Client: What is the most distinctive residue at this site?

Consultant: Arguably a phenylalanine in a cysteine-rich loop of the target, the Bacillaceae chaperone DnaJ, possibly just one domain of it. The structures and outcomes here are computed predictions, with no assay behind them.

Client: The target sequence is: MGICRDCFDGKIYDEHHQQYENLDREIIRLTEVSHFSYEEAFKRAIRLYPAVKNCPECNGTGKIGD

My starting antibody Fv is: VH: QVQLVQSGAEVKKPGESLKISCKGSGYSINDYLIGWVRQKPGKGLEWVGIIYPRVSYKRYSPSFQGLVTFSADKSSSTAYLQWSSLQASDTAIYYCARVDPSGPSTGFDVWGQGTTVTVSS VL: QSVLTQPPSASGTPGQRVTISCSGGSSNFGDSYVNWYQQLPATAPKLLIYNDNNRPSGVSDRFSGSKSGTSASLAISGLQSVDEADYFCAASDYSLSAGLFGGGTKLTVL

Folding the sequences together gives this model.
């Protein structure tokens, strides 16, 4: 039982999603204008523009069993 | 000791493909953003783009979109920069560098030694 | 695509203070962090200043950064011959969704 290190909470970036560019622009705004870390920016931006898909390594759970 | 170790110099002809590597030593690159920076002979630094292997995030400079591809092999802690068809104008030193996604800086805090790519007939 | 503007060269004598400017034309430059890199001859760049005015561990306090409006500045006090290098500013351009470097400033210690 461990945290999946191949995603954020079971999600990875989906560059084919219709919200893809909005997610990218929000990540840049959060890091460059609001001065969040990349890690925090990804977490926040996904909530606003969920241009994501399930992580194939943990199948969307965010966890890897032990 | 944290390092980025890049593959050796390359001499290629126009139209050939190439894949150069950047290996993290002392840590996993999956936990960092890996940037690529080009420096043509006698010129300044150009931002090529970044990859965040953990979440499959990639961002290319508009100047390089469609010209190069970023990838990573998580198991070997190695990032790659790839061309399908080299041009003479691709002759340059290519650096990889990292950003700590949990830290306060968006700057490149560790740099590889660079890979010299020469493309000539 | 816009390049951050730096003077192509700067010079000073040992012991003096030199400043290197960096300016951007994009609307978000005033809100963006500026980083500075030092590139010694035939070596990879090294992060010198991050987020406008912070020094990484191991960087001498002779180096300082500042930013005001659309202009950023790197200052080097107590100039030494080992400071001869190229200096690059860097920032993001939000409208291009890309990082940018300045054209670089070659510092000569006379």
């Amino acid at each position: 039982m461990g945290i999946c290190r191949d995603c954020f909470d079971g999600k990875i970036y989906d560059e084919h999603h219709q919200q893809y560019e909005n997610l990218d622009r929000e990540i840049i705004r959060l890091t460059e204008v609001s001065h969040f870390s990349y890690e925090e920016a990804f977490k926040r931006a996904i909530r606003l523009y969920p241009a994501v898909k399930n992580c194939p390594e943990c199948n969307g759970t965010g966890k890897i069993g032990d | 000791q944290v390092q980025l170790v890049q593959s050796g110099a390359e001499v290629k002809k126009p139209g050939e493909s190439l894949k150069i590597s950047c290996k993290g030593s002392g840590y996993s690159i999956n936990d960092y953003l890996i940037g690529w920076v080009r420096q043509k002979p006698g010129k300044g630094l150009e931002w090529v783009g970044i990859i965040y292997p953990r979440v499959s995030y990639k961002r290319y400079s508009p100047s390089f979109q469609g010209l190069v591809t970023f990838s990573a092999d998580k198991s070997s802690s190695t990032a790659y920069l790839q061309w399908s068809s080299l041009q003479a104008s691709d002759t340059a030193i290519y650096y990889c560098a990292r950003v700590d996604p949990s830290g306060p800086s968006t700057g490149f805090d560790v740099w590889g030694q660079g890979t010299t790519v020469t493309v000539s007939s | 695509q816009s390049v951050l503007t730096q003077p192509p060269s700067a010079s000073g004598t040992p012991g003096q203070r030199v400043t290197i400017s960096c300016s951007g034309g994009s609307s978000n430059f005033g809100d963006s962090y500026v980083n500075w890199y030092q590139q010694l001859p035939a070596t990879a760049p090294k992060l010198l200043i991050y987020n406008d005015n912070n020094r990484p561990s191991g960087v001498s306090d002779r180096f300082s950064g500042s930013k005001s409006g659309t202009s950023a500045s790197l200052a080097i006090s107590g100039l030494q011959s080992v400071d001869e290098a190229d200096y690059f500013c860097a920032a993001s351009d939000y409208s291009l969704s890309a990082g940018l470097f300045g054209g670089g400033t070659k510092l000569t210690v006379l």

Numbering runs sequentially along each chain. Real talk, is heavy-chain Y to M at position 52, with light-chain D to Y at position 31, bad news for binding?

Consultant: No, good news: predicted binding rises. In CDR-H2, methionine keeps the tyrosine's contact with target F42 but loses F8. In CDR-L1, an aspartate that grazed the target becomes a tyrosine with a backbone hydrogen bond to target H35. Either could be responsible, and both carry forward.

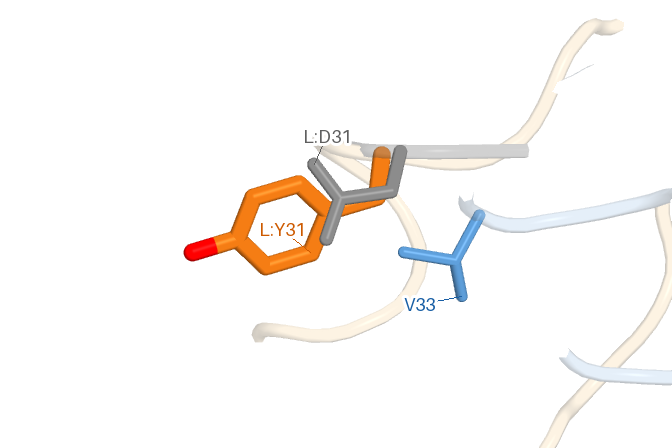
Light-chain D to Y at position 31 near target V33, with old side chains gray, new ones orange and target residues blue. The close-ups each come from a single predicted structure, whose polar contacts are dashed; the discussion ignores those that don't recur across predictions.

Client: Tell me whether light-chain S to G at position 97 binds better or worse than the best design so far.

Consultant: Neither; predicted binding looks about equal. This CDR-L3 serine's hydrogen bond to target R25 disappears, so it seems dispensable. Serine stays.

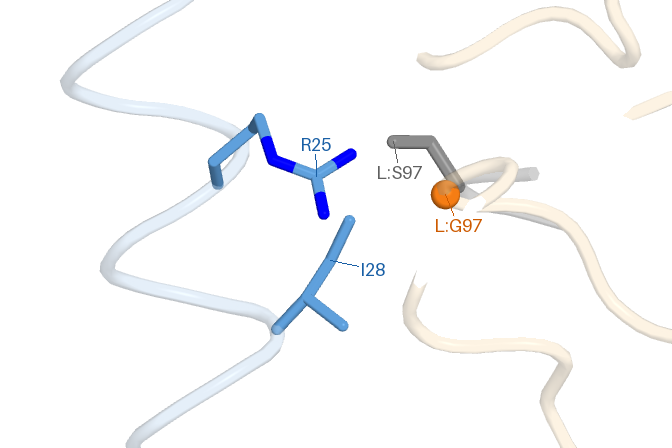
Light-chain S to G at position 97, with target R25 and I28.

Client: Would heavy-chain K to W at position 58, plus light-chain S to Q at position 95, tighten or loosen the grip?

Consultant: Loosen it, the predictions say. Tryptophan still hydrogen-bonds to target E15 but cannot replace lysine's salt bridge, a plausible cost. Light-chain position 95 only brushes target R25 either way. Neither is kept.

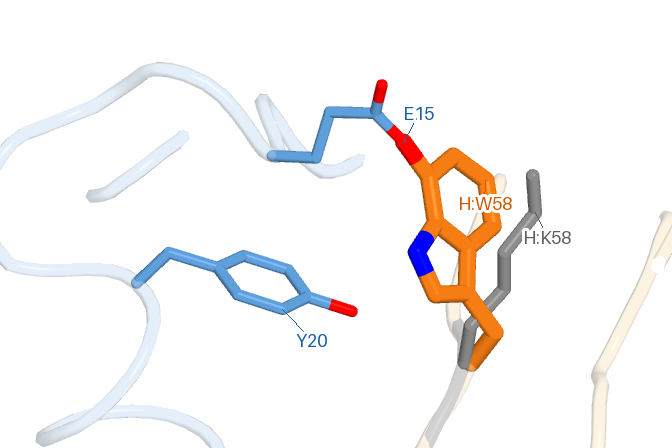
Heavy-chain K to W at position 58, with target E15 and Y20.

Client: Are heavy-chain Y to D at position 57 and R to Y at position 59 bad news?

Consultant: Yes, predicted binding suffers badly, and the complex cannot be placed reliably. Both original residues bonded to target D24 and covered neighbouring hydrophobic side chains. Removing a positive charge while adding a negative one probably suits that acid poorly. Both are dropped.

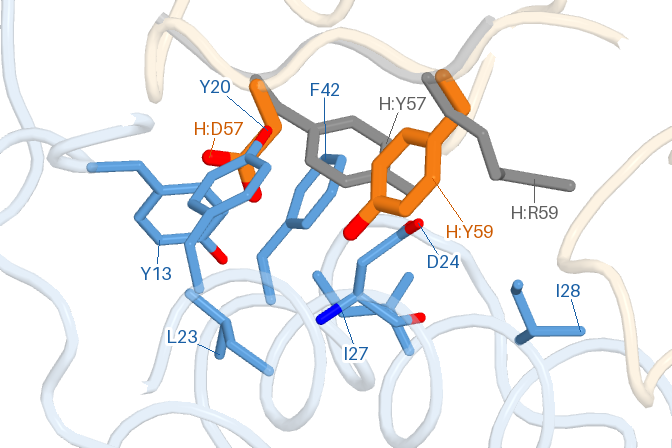
Heavy-chain Y to D at position 57 and R to Y at position 59, overlaid on the earlier pose with target Y13, D24, I27 and I28.

Client: Better or worse with heavy-chain S to G at position 105 and light-chain F to I at position 29?

Consultant: Far better, as modelled, and both carry forward. Neither position steadily touches the target before or after, so direct contacts don't explain it. The loops may settle differently: heavy-chain M52 moves from target F42 to F8, and heavy-chain K74 gains a salt bridge to target D6.

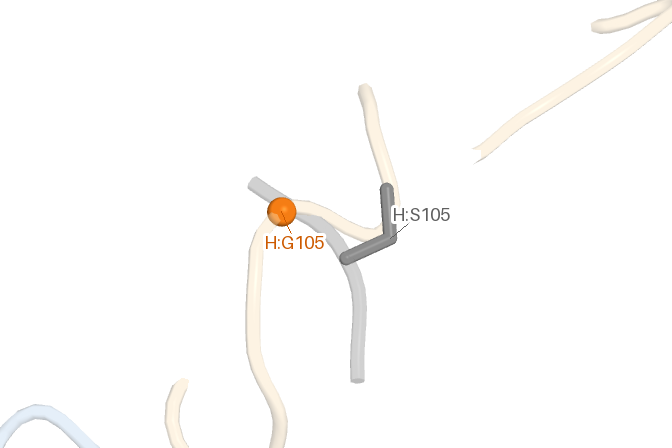
Heavy-chain S to G at position 105, with no target residue close enough to draw.

Client: Would light-chain S to I at position 32 tighten or loosen the grip?

Consultant: Tighten it, by prediction. Serine hardly reached target E32, whereas isoleucine rests against both E32 and V33. The larger nonpolar side chain probably covers this helix surface better. It joins the best design so far.

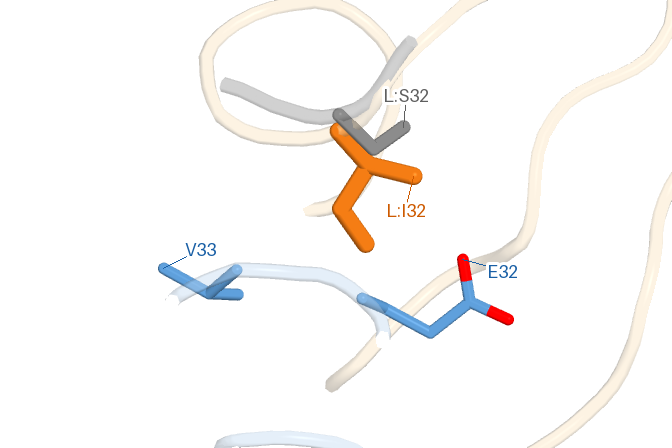
Light-chain S to I at position 32, with target E32 and V33.

Client: Is heavy-chain L to F at position 33, with light-chain Y to W at position 33, bad news?

Consultant: Yes, predicted binding falls sharply. The residues still meet target Y38 and H35, respectively, but heavy-chain M52 leaves target F8 and heavy-chain Y57 leaves target Y38. Extra bulk may displace the neighbours. Neither stays.

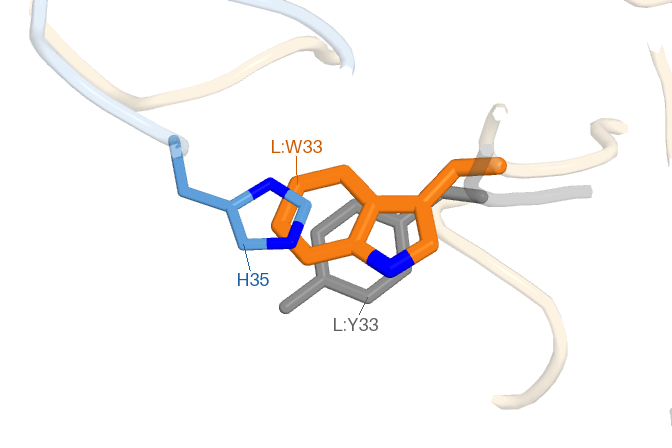
Light-chain Y to W at position 33, with target H35.

Client: Better or worse with heavy-chain R to Y at position 54 and V to S at position 55?

Consultant: Far worse in the predictions, with no trustworthy placement, so both are discarded. Arginine hydrogen-bonded to the target backbone at C4, R5 and C7, while valine lay against C7, F8 and Y13. Tyrosine probably cannot reproduce that network, and serine offers less nonpolar surface.

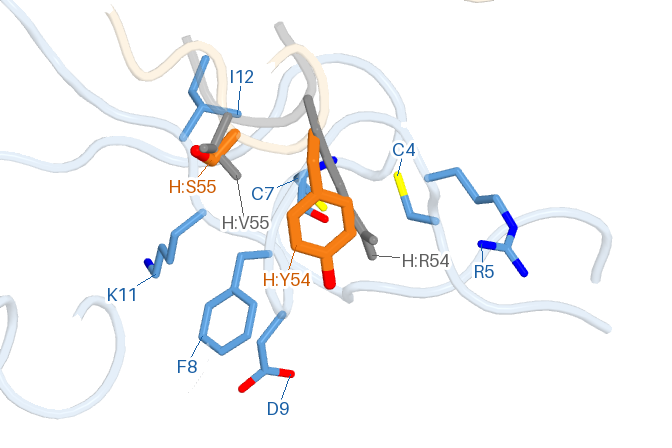
Heavy-chain R to Y at position 54 and V to S at position 55, with target C4, R5, C7 and F8.

Client: Would heavy-chain R to K at position 54 and Y to F at position 57 tighten or loosen things?

Consultant: Loosen them greatly, as computed. Lysine keeps the charge and packing but loses all the backbone hydrogen bonds. Phenylalanine loses the hydrogen bond to target D24 and the contacts with I27 and Y38. Arginine's branched tip, tyrosine's hydroxyl or both seem important, and both residues remain.

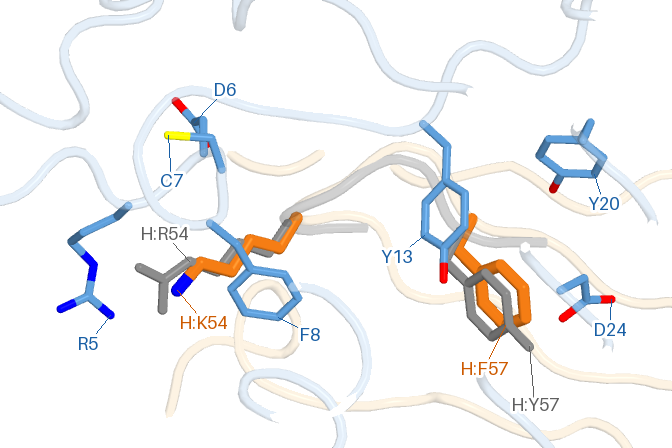
Heavy-chain R to K at position 54 and Y to F at position 57, with target R5, C7, F8, Y13 and D24.

Client: Is heavy-chain D to G at position 31, with light-chain Y to W at position 94, bad news?

Consultant: Yes, predicted binding suffers heavily. Tryptophan gains packing on target R25, I28, R29 and V33, but glycine gives up the salt bridge to target R5, and heavy-chain N30 loses its bonds to target R5 and D6. Those losses may outweigh the gain. Neither is kept.

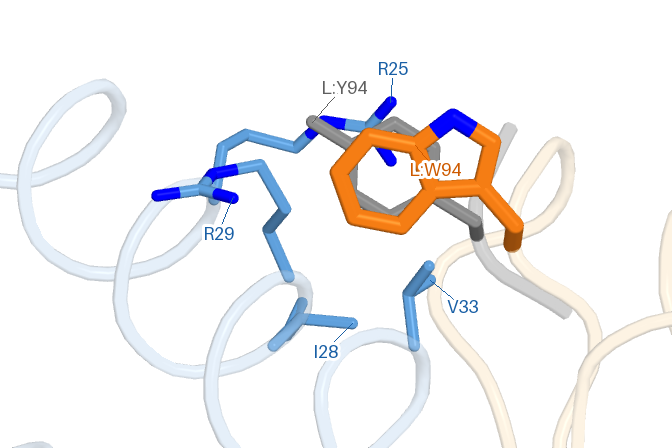
Light-chain Y to W at position 94, with target R25, I28, R29 and V33.

Client: Better or worse with heavy-chain R to K at position 59 and light-chain I to E at position 32?

Consultant: Much worse by prediction, and the binding arrangement is uncertain. Arginine paired with target D24 and touched I28, which lysine may not match. Glutamate would put a negative charge where isoleucine met target E32, inviting repulsion. Both are dropped.

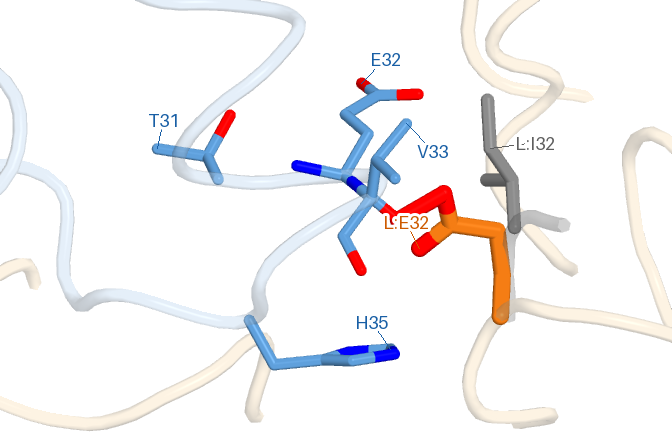
Light-chain I to E at position 32, with target E32, V33 and H35.

Client: Would heavy-chain V to S at position 55 and S to G at position 56 tighten or loosen the grip?

Consultant: Loosen it considerably, in the model. Position 55 keeps its backbone bond to target Y13 but no longer packs against C7 or Y13. Position 56 had little contact to lose, though glycine may make the loop floppier. Neither carries forward.

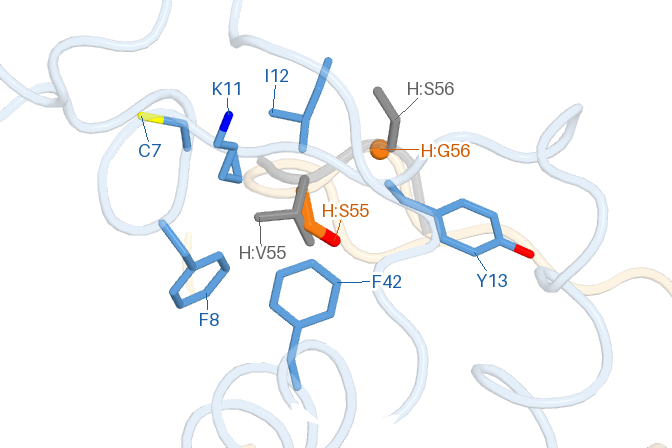
Heavy-chain V to S at position 55 and S to G at position 56, with target C7, F8 and Y13.

Client: Are light-chain Y to R at position 31 and Y to D at position 33 bad news?

Consultant: Yes, predicted binding drops steeply. Position 31 stays peripheral, and aspartate even adds a hydrogen bond to target H35, so local contacts explain little. The rings may support the loop's shape. Both tyrosines stay.

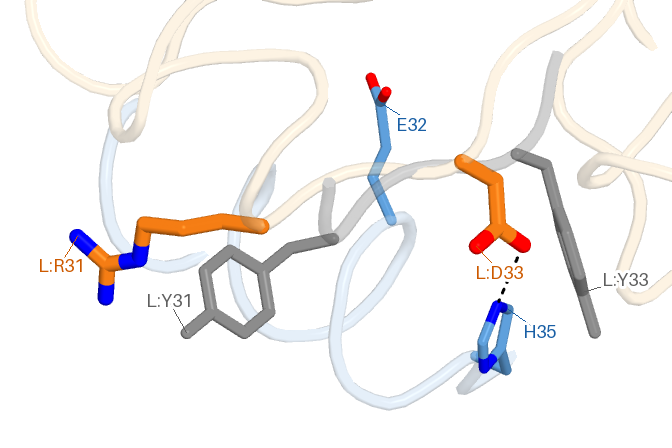
Light-chain Y to R at position 31 and Y to D at position 33, with target E32 and H35.

Client: Better or worse with heavy-chain L to V at position 33 and P to F at position 104?

Consultant: Far worse, as predicted. Valine still touches target Y38, but phenylalanine loses proline's contact with target H35. Proline's rigidity may help position CDR-H3. Neither mutation is kept.

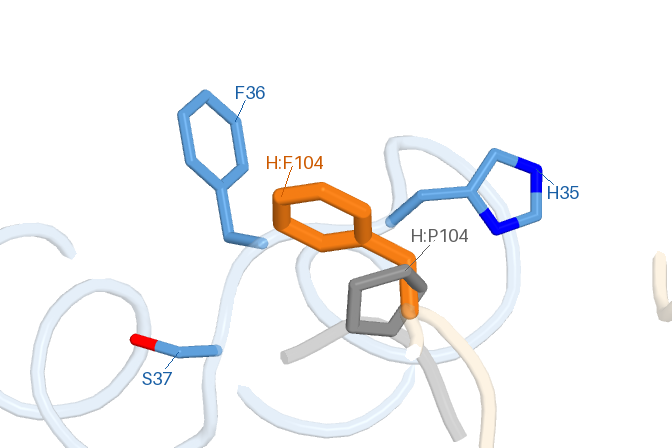
Heavy-chain P to F at position 104, with target H35, F36 and S37.

Client: Would heavy-chain Y to I at position 57 tighten or loosen the grip?

Consultant: Loosen it greatly, the model predicts. Tyrosine spanned target Y13, D24, I27 and Y38 and hydrogen-bonded to D24; isoleucine reaches only Y13. Since this mutation comes alone, it suggests hydrophobicity is not enough here. Tyrosine stays.

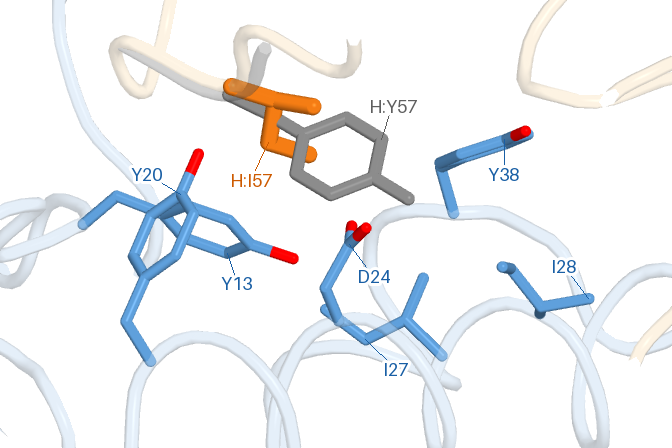
Heavy-chain Y to I at position 57, with target Y13, D24, I27 and Y38.

Client: Is heavy-chain V to Y at position 55, with light-chain Y to N at position 33, bad news?

Consultant: Yes, predicted binding suffers severely. The new tyrosine keeps valine's contacts and adds target F42, but may crowd heavy-chain M52, which leaves target F8. Asparagine only skims target H35, where a ring used to rest. Both are discarded.

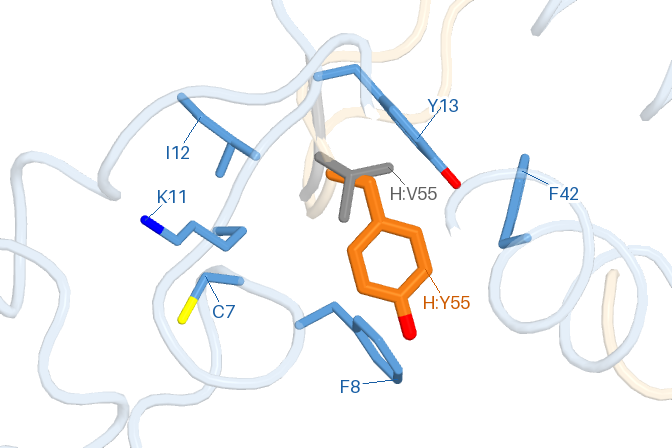
Heavy-chain V to Y at position 55, with target C7, F8, Y13 and F42.

Client: Better or worse with heavy-chain S to L at position 28 and P to M at position 101?

Consultant: Far worse, computationally. Leucine gains contact with target R5, and methionine preserves proline's packing and backbone bond with target Y38. The contacts don't account for the drop, though lost loop rigidity might. Neither stays.

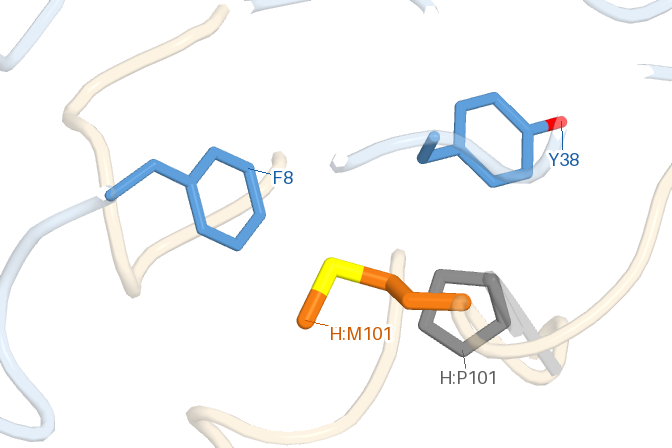
Heavy-chain P to M at position 101, with target F8 and Y38.

Client: Would light-chain Y to N at position 31 and S to R at position 92 tighten or loosen the grip?

Consultant: Loosen it markedly, by prediction. Position 31 hardly engages the target either way. Arginine gives up serine's hydrogen bond to target E32 and lies against I28 instead, perhaps too long to pair with the acid. Both are dropped.

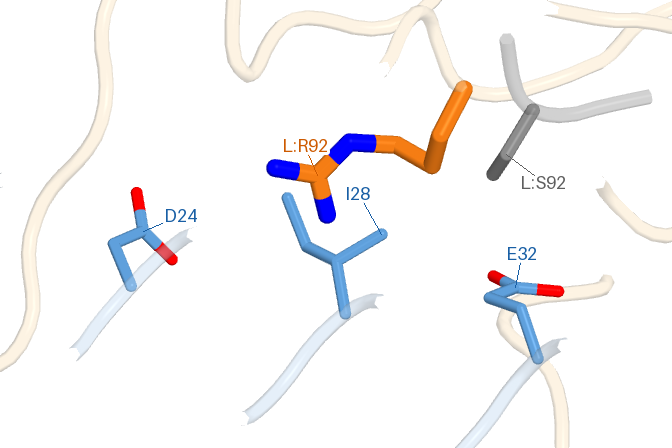
Light-chain S to R at position 92, with target D24, I28 and E32.

Client: Which design is best overall?

Consultant: This one, with a confidently modelled interface and far better predicted binding than the start: VH: QVQLVQSGAEVKKPGESLKISCKGSGYSINDYLIGWVRQKPGKGLEWVGIIMPRVSYKRYSPSFQGLVTFSADKSSSTAYLQWSSLQASDTAIYYCARVDPSGPGTGFDVWGQGTTVTVSS VL: QSVLTQPPSASGTPGQRVTISCSGGSSNIGYIYVNWYQQLPATAPKLLIYNDNNRPSGVSDRFSGSKSGTSASLAISGLQSVDEADYFCAASDYSLSAGLFGGGTKLTVL

It carries heavy-chain Y to M at position 52 and S to G at position 105, plus light-chain F to I at position 29, D to Y at position 31 and S to I at position 32.

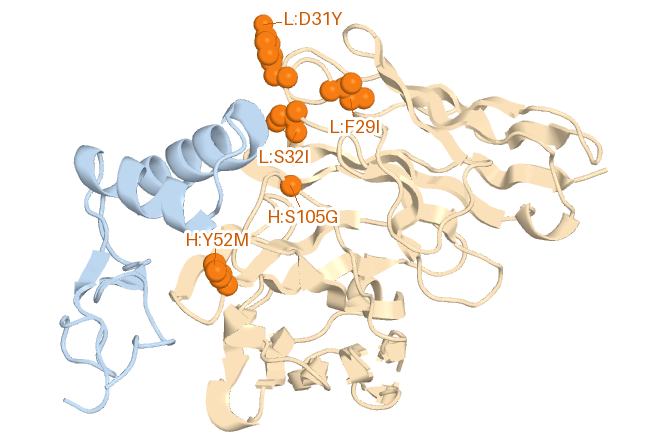
The final complex, target pale blue and binder pale orange, with side chains that differ from the start as orange spheres.

Client: So what does this target want?

Consultant: The predictions favor an interface built around heavy-chain CDR-H2: arginine at 54 for the target's cysteine-rich loop, compact valine at 55 against F8 and Y13, tyrosine at 57 and arginine at 59 for D24, and lysine at 58 for E15. Heavy-chain D31 supplies an acid for target R5.

On the light chain, they favor nonpolar isoleucine at 32 against target E32 and V33, tyrosine at 33 against H35, and small, polar serine at 92 for E32.

They disfavor acids facing target D24 or E32, extra bulk at position 33 of both chains together, and replacing heavy-chain prolines 101 and 104. Most of this is inferred from paired mutations; the firmest individual cases are heavy-chain Y57 and light-chain I32.